# Refining a nanobody against Mlr7069

Our target is Mlr7069, a protein from Mesorhizobium, shown here as a sequence that may cover only one domain. The site consists mostly of loops, including stretches near both ends of the chain, along with a few strand residues.

Target sequence: MHWLLKGGAVEPSVAVLKYRPGASVPRHRHVGLETIVVLEGTQSDENGDYPAGSVILNPVGTEHSVWTKDGCVVLIQWDLPVIILGETK

Starting nanobody: QVQLQQSGGGLVQAGGSLRLSCAASGRISSTYFFGWFRQAPGKEREFVGGIVLARDRTTYADSVRGRFTISRDDAKATVYLQMNSLKPEDTAVYYCATVRIDSPFAIYEEDFIWGQGTQVTVSS

Predicted structure:
Amino acid sequence: MHWLLKGGAVEPSVAVLKYRPGASVPRHRHVGLETIVVLEGTQSDENGDYPAGSVILNPVGTEHSVWTKDGCVVLIQWDLPVIILGETK
Amino acid sequence: QVQLQQSGGGLVQAGGSLRLSCAASGRISSTYFFGWFRQAPGKEREFVGGIVLARDRTTYADSVRGRFTISRDDAKATVYLQMNSLKPEDTAVYYCATVRIDSPFAIYEEDFIWGQGTQVTVSS
């Protein structure tokens, strides 16, 4: 992970992330706008596969899981941190 | 430890308004996020909107944008949800919840402190 802007409570975050093949992010909810630019490889979620060159907007209130079969490099901006959801009862 | 006491709510006709309150006790800093959530019968709990105190930054789910407004009163350690132009589909138990933001990319649902819930019923 390479931070361009390390935010949190006081400001948004911007980072370049490298995911290894088979990496995943558990189900999470967006409480601020999240913007993803796929720089290399492919990132996937329940809505599809997003190859390099893709721009993904995740609006407030949306939820998904994220994974990558072969790995990817992404540029991400978060307005606010995501809420990592626990497993349902 | 932070504790939340909710107030407000009740029965209102479509087109009406209500204001919900969420009063915090305990140590609260500007790094706290306060969220409003709701759960209708038979549905999953959904995010309504929230505020980050440090930035005075509010966010809203699309279903309520333009109708609901979140504000705060720091002297009373209270966050408000002003609900206008209410519709029958807004009927739900409304919860406020809070967590300290201590990570740039993630906060965890299990770390939230939850209010007791307030019923809002909108009749047609």

The structures and binding effects we will discuss are all computed, and only experiments could confirm them. Each trial mutates the best nanobody so far, the template, and is compared with it. Numbering runs sequentially along each chain, and residues belong to the nanobody unless marked as the target's.

## Trial 1: Ala54Ile

We begin with Ala54Ile, which ranks about the same as the template. In CDR2, alanine touches target Ala9, and the longer isoleucine also reaches target Val10. The added hydrophobic contact brings no predicted benefit, so alanine stays.

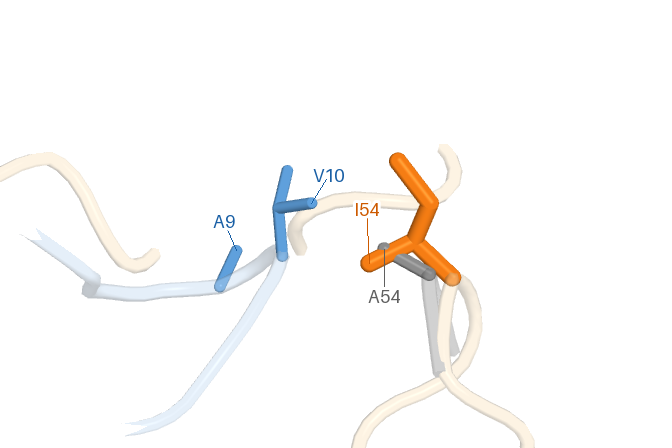
Ala54Ile, with the old side chain gray, the new one orange, and target Ala9 and Val10 blue. Throughout, dashed lines are the polar contacts of just the one model drawn; the text follows the consensus of the predictions, so the two can differ.

## Trial 2: Phe33Leu

Phe33Leu leaves the modelled interaction essentially unchanged. The CDR1 phenylalanine rests against target Val31, which leucine only grazes. The aromatic ring therefore seems dispensable, but the template keeps it.

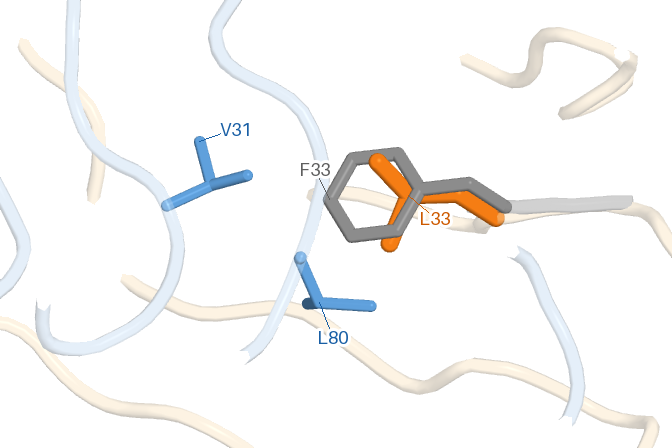
Phe33Leu beside target Val31 and Leu80.

## Trial 3: Phe112Leu

With Phe112Leu, the nanobody is expected to be a stronger binder, and it becomes the template. This CDR3 phenylalanine lies against target Ile83, while leucine hardly reaches it. Meanwhile, framework Phe47 gains contact with target Gly61. Perhaps the smaller side chain lets the surrounding surfaces settle together.

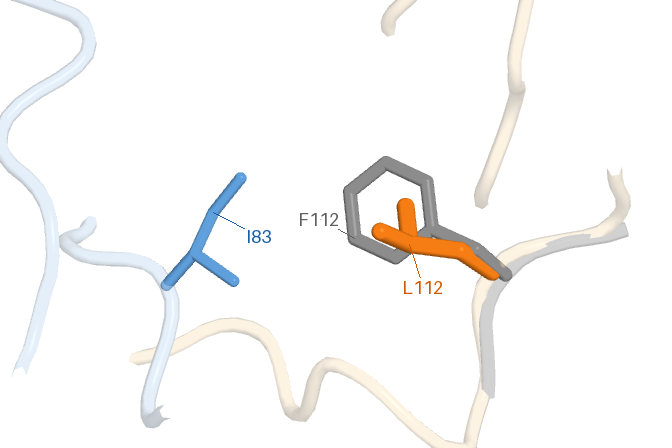
Phe112Leu next to target Ile83.

## Trial 4: Phe33Asn, Val52Tyr and Pro104Gln

Together, Phe33Asn, Val52Tyr and Pro104Gln rank far worse and are dropped. In the template, Phe33 covers target Val31 and Leu80, Val52 in CDR2 meets target Ala9 and Leu80, and Pro104 in CDR3 lies against target Trp3 and Lys6.

The mutant has no reliable predicted placement, so we cannot describe new contacts. Polar groups may suit these largely hydrophobic patches poorly, but we cannot single out one mutation.

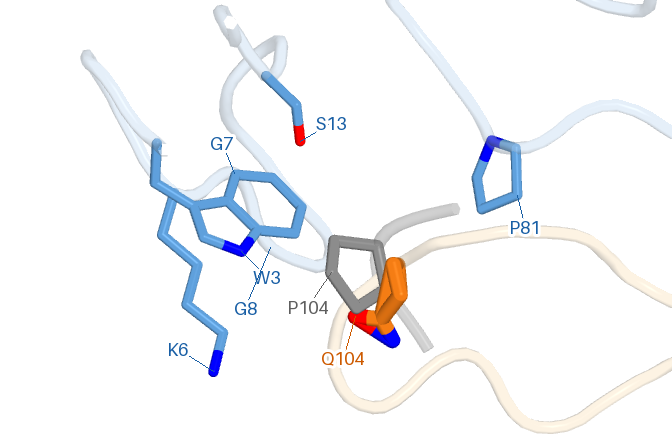
Pro104Gln with target residues including Trp3, Lys6 and Pro81.

## Trial 5: Ile107Trp

Ile107Trp is disfavored by the calculation, so isoleucine stays. This CDR3 residue forms backbone hydrogen bonds with target Val82 and Ile84, while its side chain contacts target Pro81 and Ile83. Tryptophan keeps the bonds but loses target Ile83, and some packing elsewhere disappears. Its broad ring probably fits less well than an aliphatic chain.

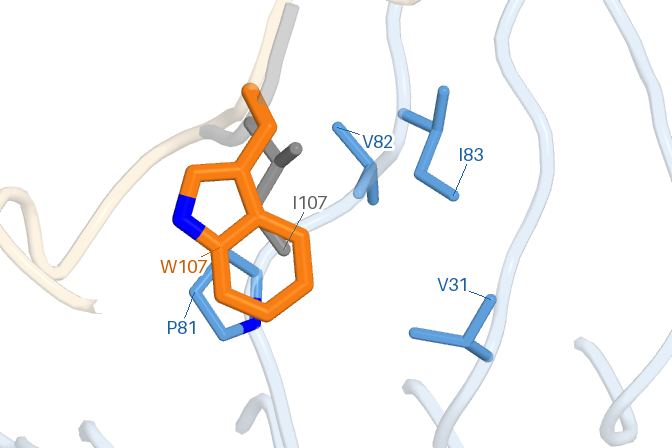
Ile107Trp among target Val31, Pro81, Val82 and Ile83.

## Trial 6: Val52Phe and Arg55Gln

With Val52Phe and Arg55Gln, both in CDR2, the modelled interaction gets much weaker, and neither is kept. Phenylalanine retains target Leu80 but trades target Ala9 for target Val31 and Pro81. Glutamine touches only target Ala9, giving up arginine's hydrogen bonds and its salt bridge to target Asp79. The whole nanobody shifts, possibly to make room for the ring, though the two effects are entangled.

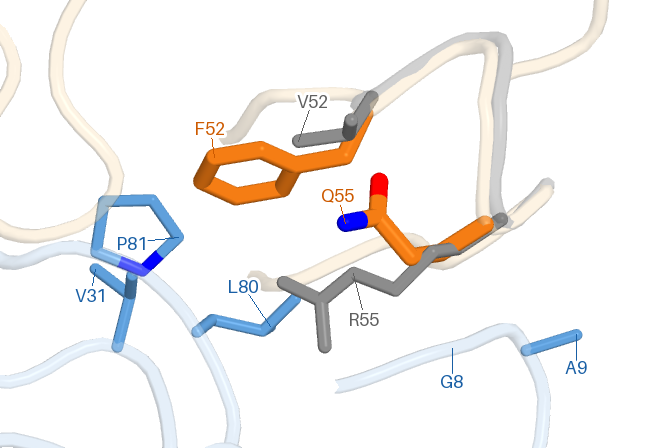
Val52Phe and Arg55Gln near target Ala9, Val31, Leu80 and Pro81, with the old binder laid onto the new pose.

## Trial 7: Ala54Trp, Ile101Met and Pro104Trp

The combination of Ala54Trp, Ile101Met and Pro104Trp is strongly disfavored, and the template stands. Position 54 still touches target Ala9. In CDR3, methionine keeps target Pro81 but loses target Gly8 and Ala9, while Trp104 exchanges target Trp3 and Lys6 for target Gly7, Gly8 and Pro81. Thr31 and Val52 also lose target Ala9, suggesting that the combined bulk disturbs the fit around that loop.

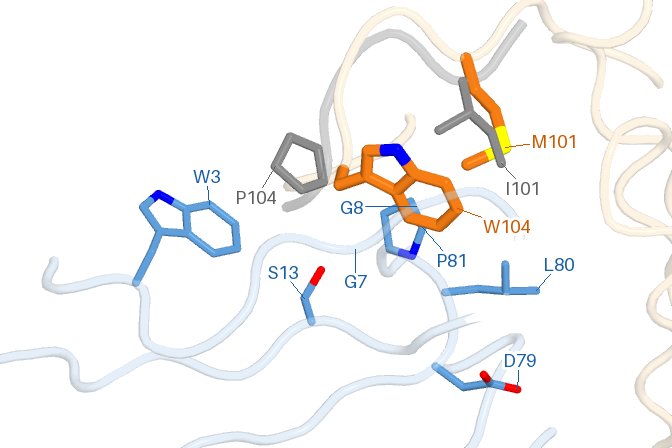
Pro104Trp and Ile101Met near target Trp3, Gly7, Gly8 and Pro81.

## Trial 8: Thr31Val, Ser103Phe and Tyr108Val

A nanobody carrying Thr31Val, Ser103Phe and Tyr108Val is expected to be a much weaker binder, and is set aside. Position 31 in CDR1 keeps target Ala9, and position 103 in CDR3 only skims the target either way. Val108 largely loses tyrosine's contact with target Ile84, and Pro104 loses its backbone hydrogen bond to target Trp78. Either loss could contribute.

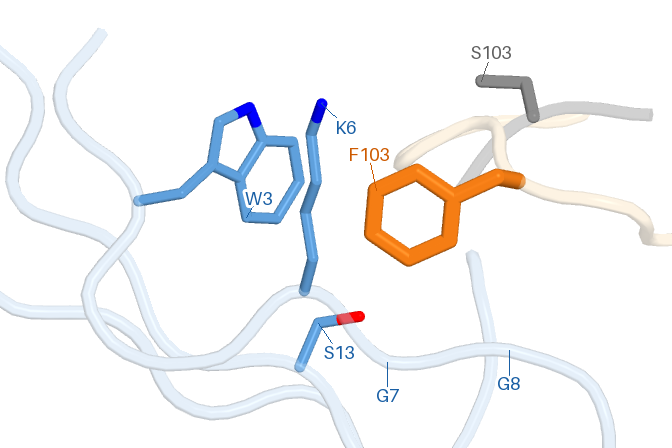
Ser103Phe near target Trp3, Gly7 and Gly8.

## Trial 9: Arg55Gly and Leu112Phe

Arg55Gly with Leu112Phe ranks roughly level with the template, which stays. Phenylalanine restores packing against target Ile83, while glycine gives up all of arginine's steady contacts, including the salt bridge to target Asp79. Nearby Arg57 loses its own bridge but gains hydrogen bonds to the backbone of target Gly8 and Ala9, which may compensate.

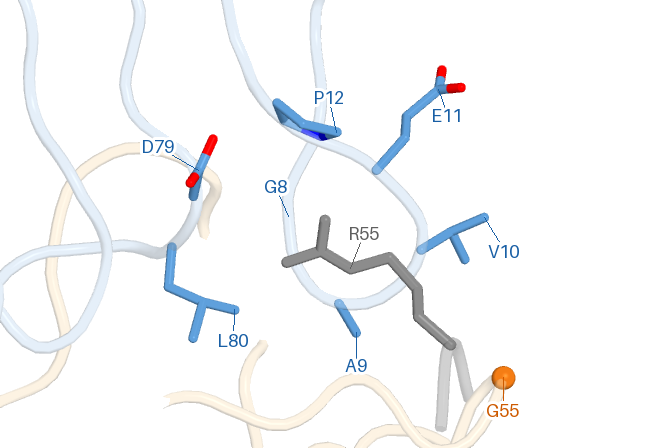
Arg55Gly beside target Ala9, Val10, Glu11 and Asp79.

## Trial 10: Arg100Asp, Ala106Pro and Glu110Arg

The calculation favors Arg100Asp, Ala106Pro and Glu110Arg, and all three CDR3 mutations enter the template. Position 100 has no stable target contact before or after. Proline keeps alanine's contact with target Ile84 and adds target Val82, Arg110 newly reaches target Lys89, and Glu109 gains a salt bridge to target Arg29. Proline might stiffen the loop in a useful shape, but this trial cannot assign credit.

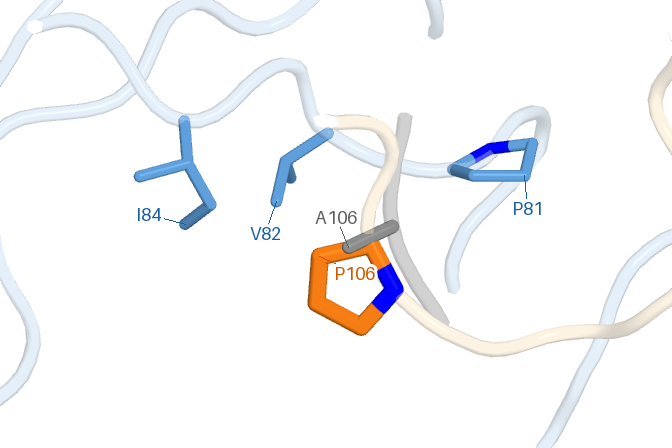
Ala106Pro alongside target Pro81, Val82 and Ile84.

## Trial 11: Asp56Gly and Phe105Gly

With Asp56Gly and Phe105Gly, the modelled interaction gets stronger, and both are carried forward. Position 56 in CDR2 makes no lasting target contact in either form. In CDR3, phenylalanine leans on target Trp3, whereas glycine merely brushes target Pro81. The contacts do not explain this gain.

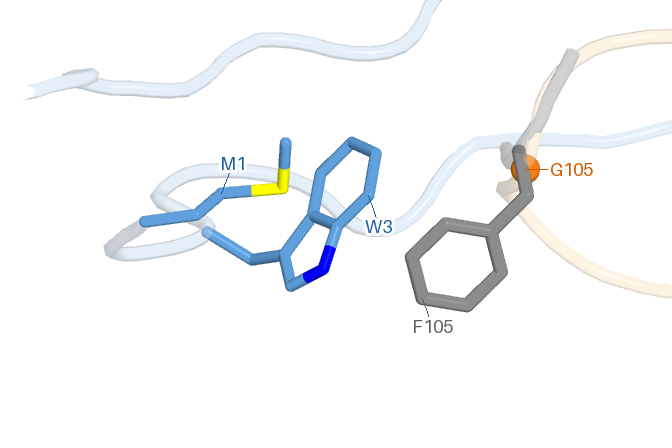
Phe105Gly with target Met1 and Trp3.

## Trial 12: Pro106Val

Pro106Val ranks worse, so proline remains. Proline now contacts just target Ile84, while valine touches target Val82 as well. Since the extra contact does not help, we might infer that proline's value lies in restraining the backbone.

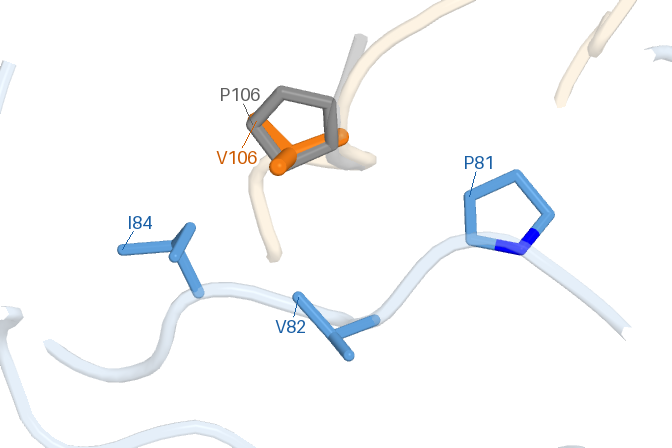
Pro106Val beside target Pro81, Val82 and Ile84.

## Trial 13: Pro104Phe, Gly105Phe and Glu109His

Pro104Phe, Gly105Phe and Glu109His are heavily disfavored as a set, and none is kept. Position 104 loses target Trp3, while Phe105 picks up target Trp3, Trp78 and Pro81. Histidine preserves the backbone pairing with target Ile84 but lacks glutamate's hydrogen bond to the backbone of target Gly86. The new aromatic packing apparently cannot offset the other changes.

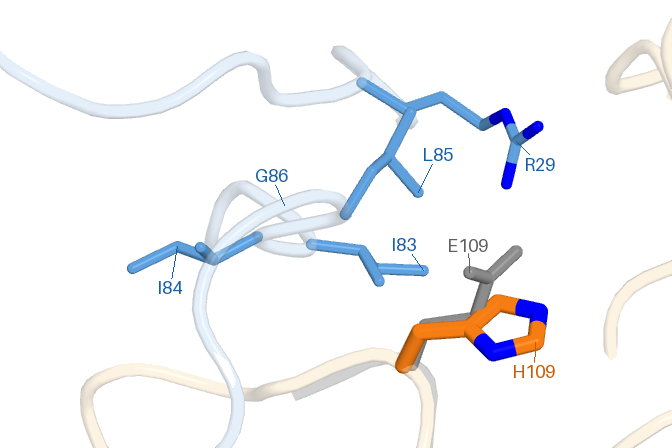
Glu109His near target Arg29, Ile84, Leu85 and Gly86.

## Trial 14: Arg55Tyr and Pro106Met

Arg55Tyr plus Pro106Met ranks far worse, leaving the template as it is. Position 55 still touches target Val10, and position 106 still touches target Ile84. Further along, however, Glu109 loses its hydrogen bond to target Gly86. Removing proline may loosen this stretch, although tyrosine could share the blame.

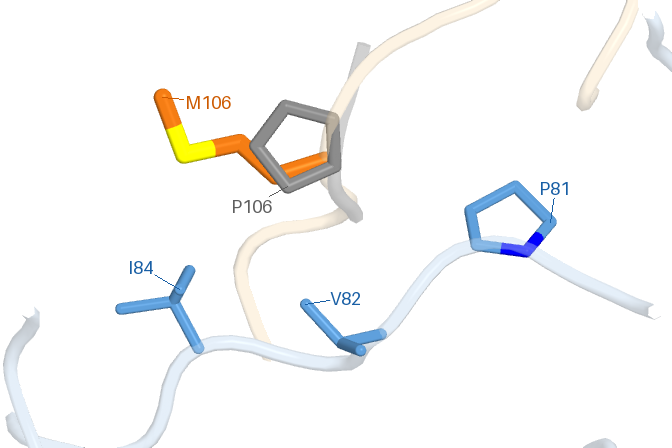
Pro106Met with target Pro81, Val82 and Ile84.

## Trial 15: Arg55Gly and Ile107Leu

Arg55Gly and Ile107Leu make little difference to the ranking and are not adopted. Glycine loses target Val10, while Arg57 again gains a hydrogen bond to target Ala9. Leucine reproduces isoleucine's backbone bonds and its packing on target Pro81 and Ile83, so a similar aliphatic side chain seems acceptable.

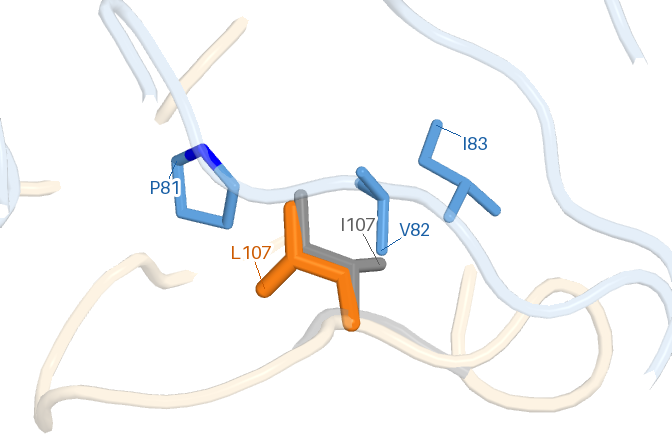
Ile107Leu next to target Pro81, Val82 and Ile83.

## Trial 16: Ile107Asp

The Ile107Asp variant is expected to be a weaker binder and is discarded. It adopts a different pose, where aspartate forms a salt bridge with target Arg20 in place of isoleucine's contacts along target Pro81 to Ile84. Burying a charge against that hydrophobic stretch is probably too costly.

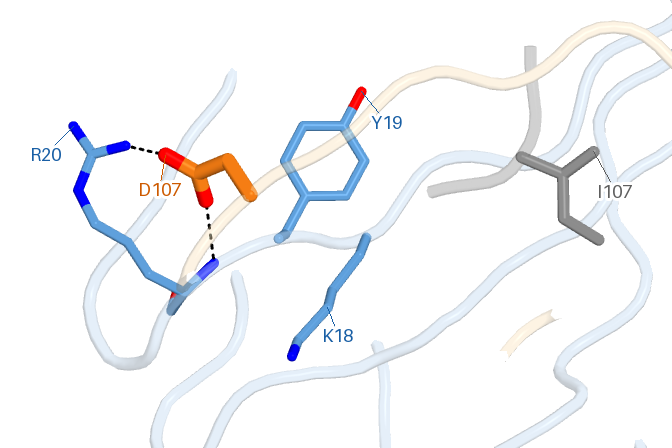
Ile107Asp near target Lys18, Tyr19 and Arg20, with the old binder laid onto the new pose.

## Trial 17: Arg57Lys, Pro106Met and Tyr108Trp

With Arg57Lys, Pro106Met and Tyr108Trp, the modelled interaction gets far weaker, and the template holds. Arginine hydrogen-bonds to the backbone of target Asp79, which lysine scarcely reaches. Positions 106 and 108 both keep target Ile84, but Glu109 loses its bond to target Gly86. Both trials containing Pro106Met show that loss, though neither isolates its cause.

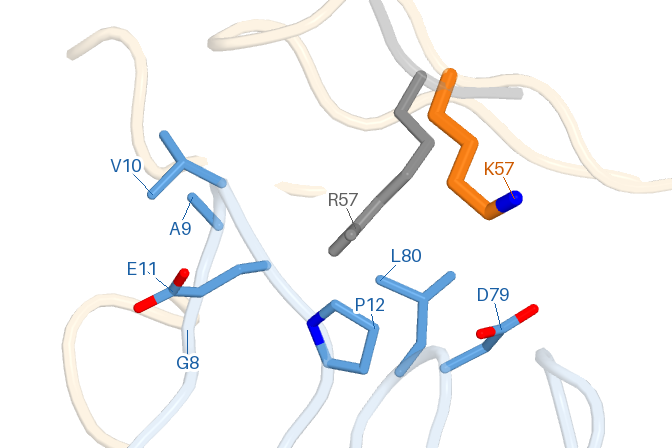
Arg57Lys with target residues including Ala9, Glu11 and Asp79.

## Trial 18: Glu109Phe

Glu109Phe ranks far worse, so glutamate stays. Phenylalanine retains the contacts with target Ile84 and Leu85, but its ring cannot hydrogen-bond to target Gly86. It also settles on target Ile83, while Ile107 loses that contact and its backbone bond to target Val82. The ring may be competing with Ile107 for the same surface.

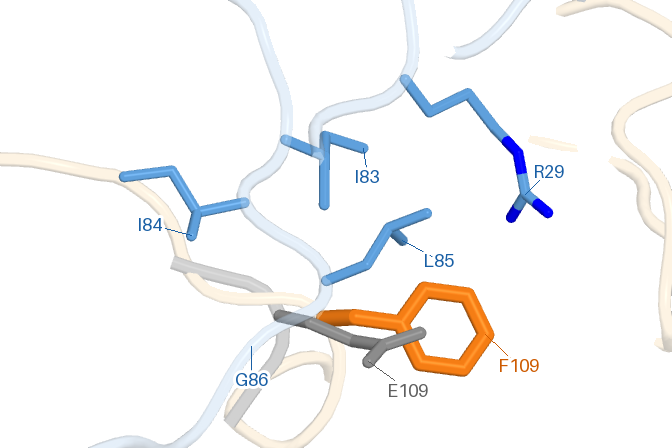
Glu109Phe among target Arg29, Ile83, Leu85 and Gly86.

## The resulting nanobody

The best design overall comes from trial 11 and ranks far better than the start. It carries Asp56Gly, Arg100Asp, Phe105Gly, Ala106Pro, Glu110Arg and Phe112Leu.

Final sequence: QVQLQQSGGGLVQAGGSLRLSCAASGRISSTYFFGWFRQAPGKEREFVGGIVLARGRTTYADSVRGRFTISRDDAKATVYLQMNSLKPEDTAVYYCATVDIDSPGPIYERDLIWGQGTQVTVSS

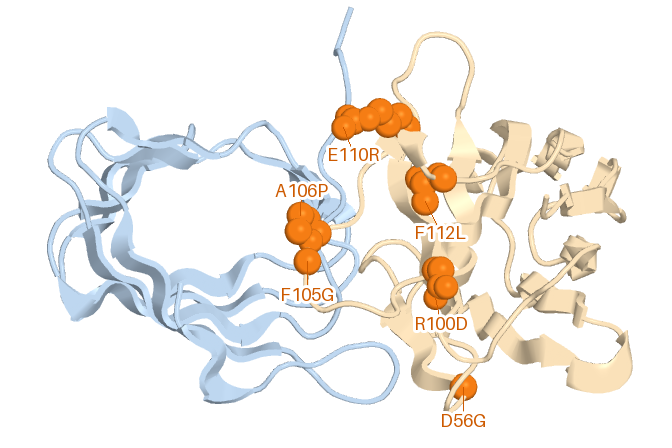
The final complex, with the target pale blue, the nanobody pale orange, and side chains that differ from the start as orange spheres.

## What this target wants

The predictions favor a CDR3 that pairs backbone to backbone with target Val82 and Ile84. Along it, they prefer proline at 106, isoleucine or a similar aliphatic residue at 107, and glutamate at 109 reaching target Gly86. Tyr108 supplies packing on target Ile84, and leucine is preferred to phenylalanine at 112 when changed alone.

Around this segment, the favored design keeps hydrophobic Phe33, Phe47, Val52 and Ile101 over target Ala9, Val31, Leu80 and Pro81. Pro104 rests on target Trp3, and Arg57 bonds to the backbone of target Asp79. Large side chains appear unnecessary at 54, 55 and 105.

The calculation disfavors tryptophan or aspartate at 107, phenylalanine at 109, and every tested replacement of Pro106. Larger residues at 52 and 104 also look risky, though they appear only in combinations. Above all, the predictions favor preserving the fit of the paired backbone over simply adding contacts.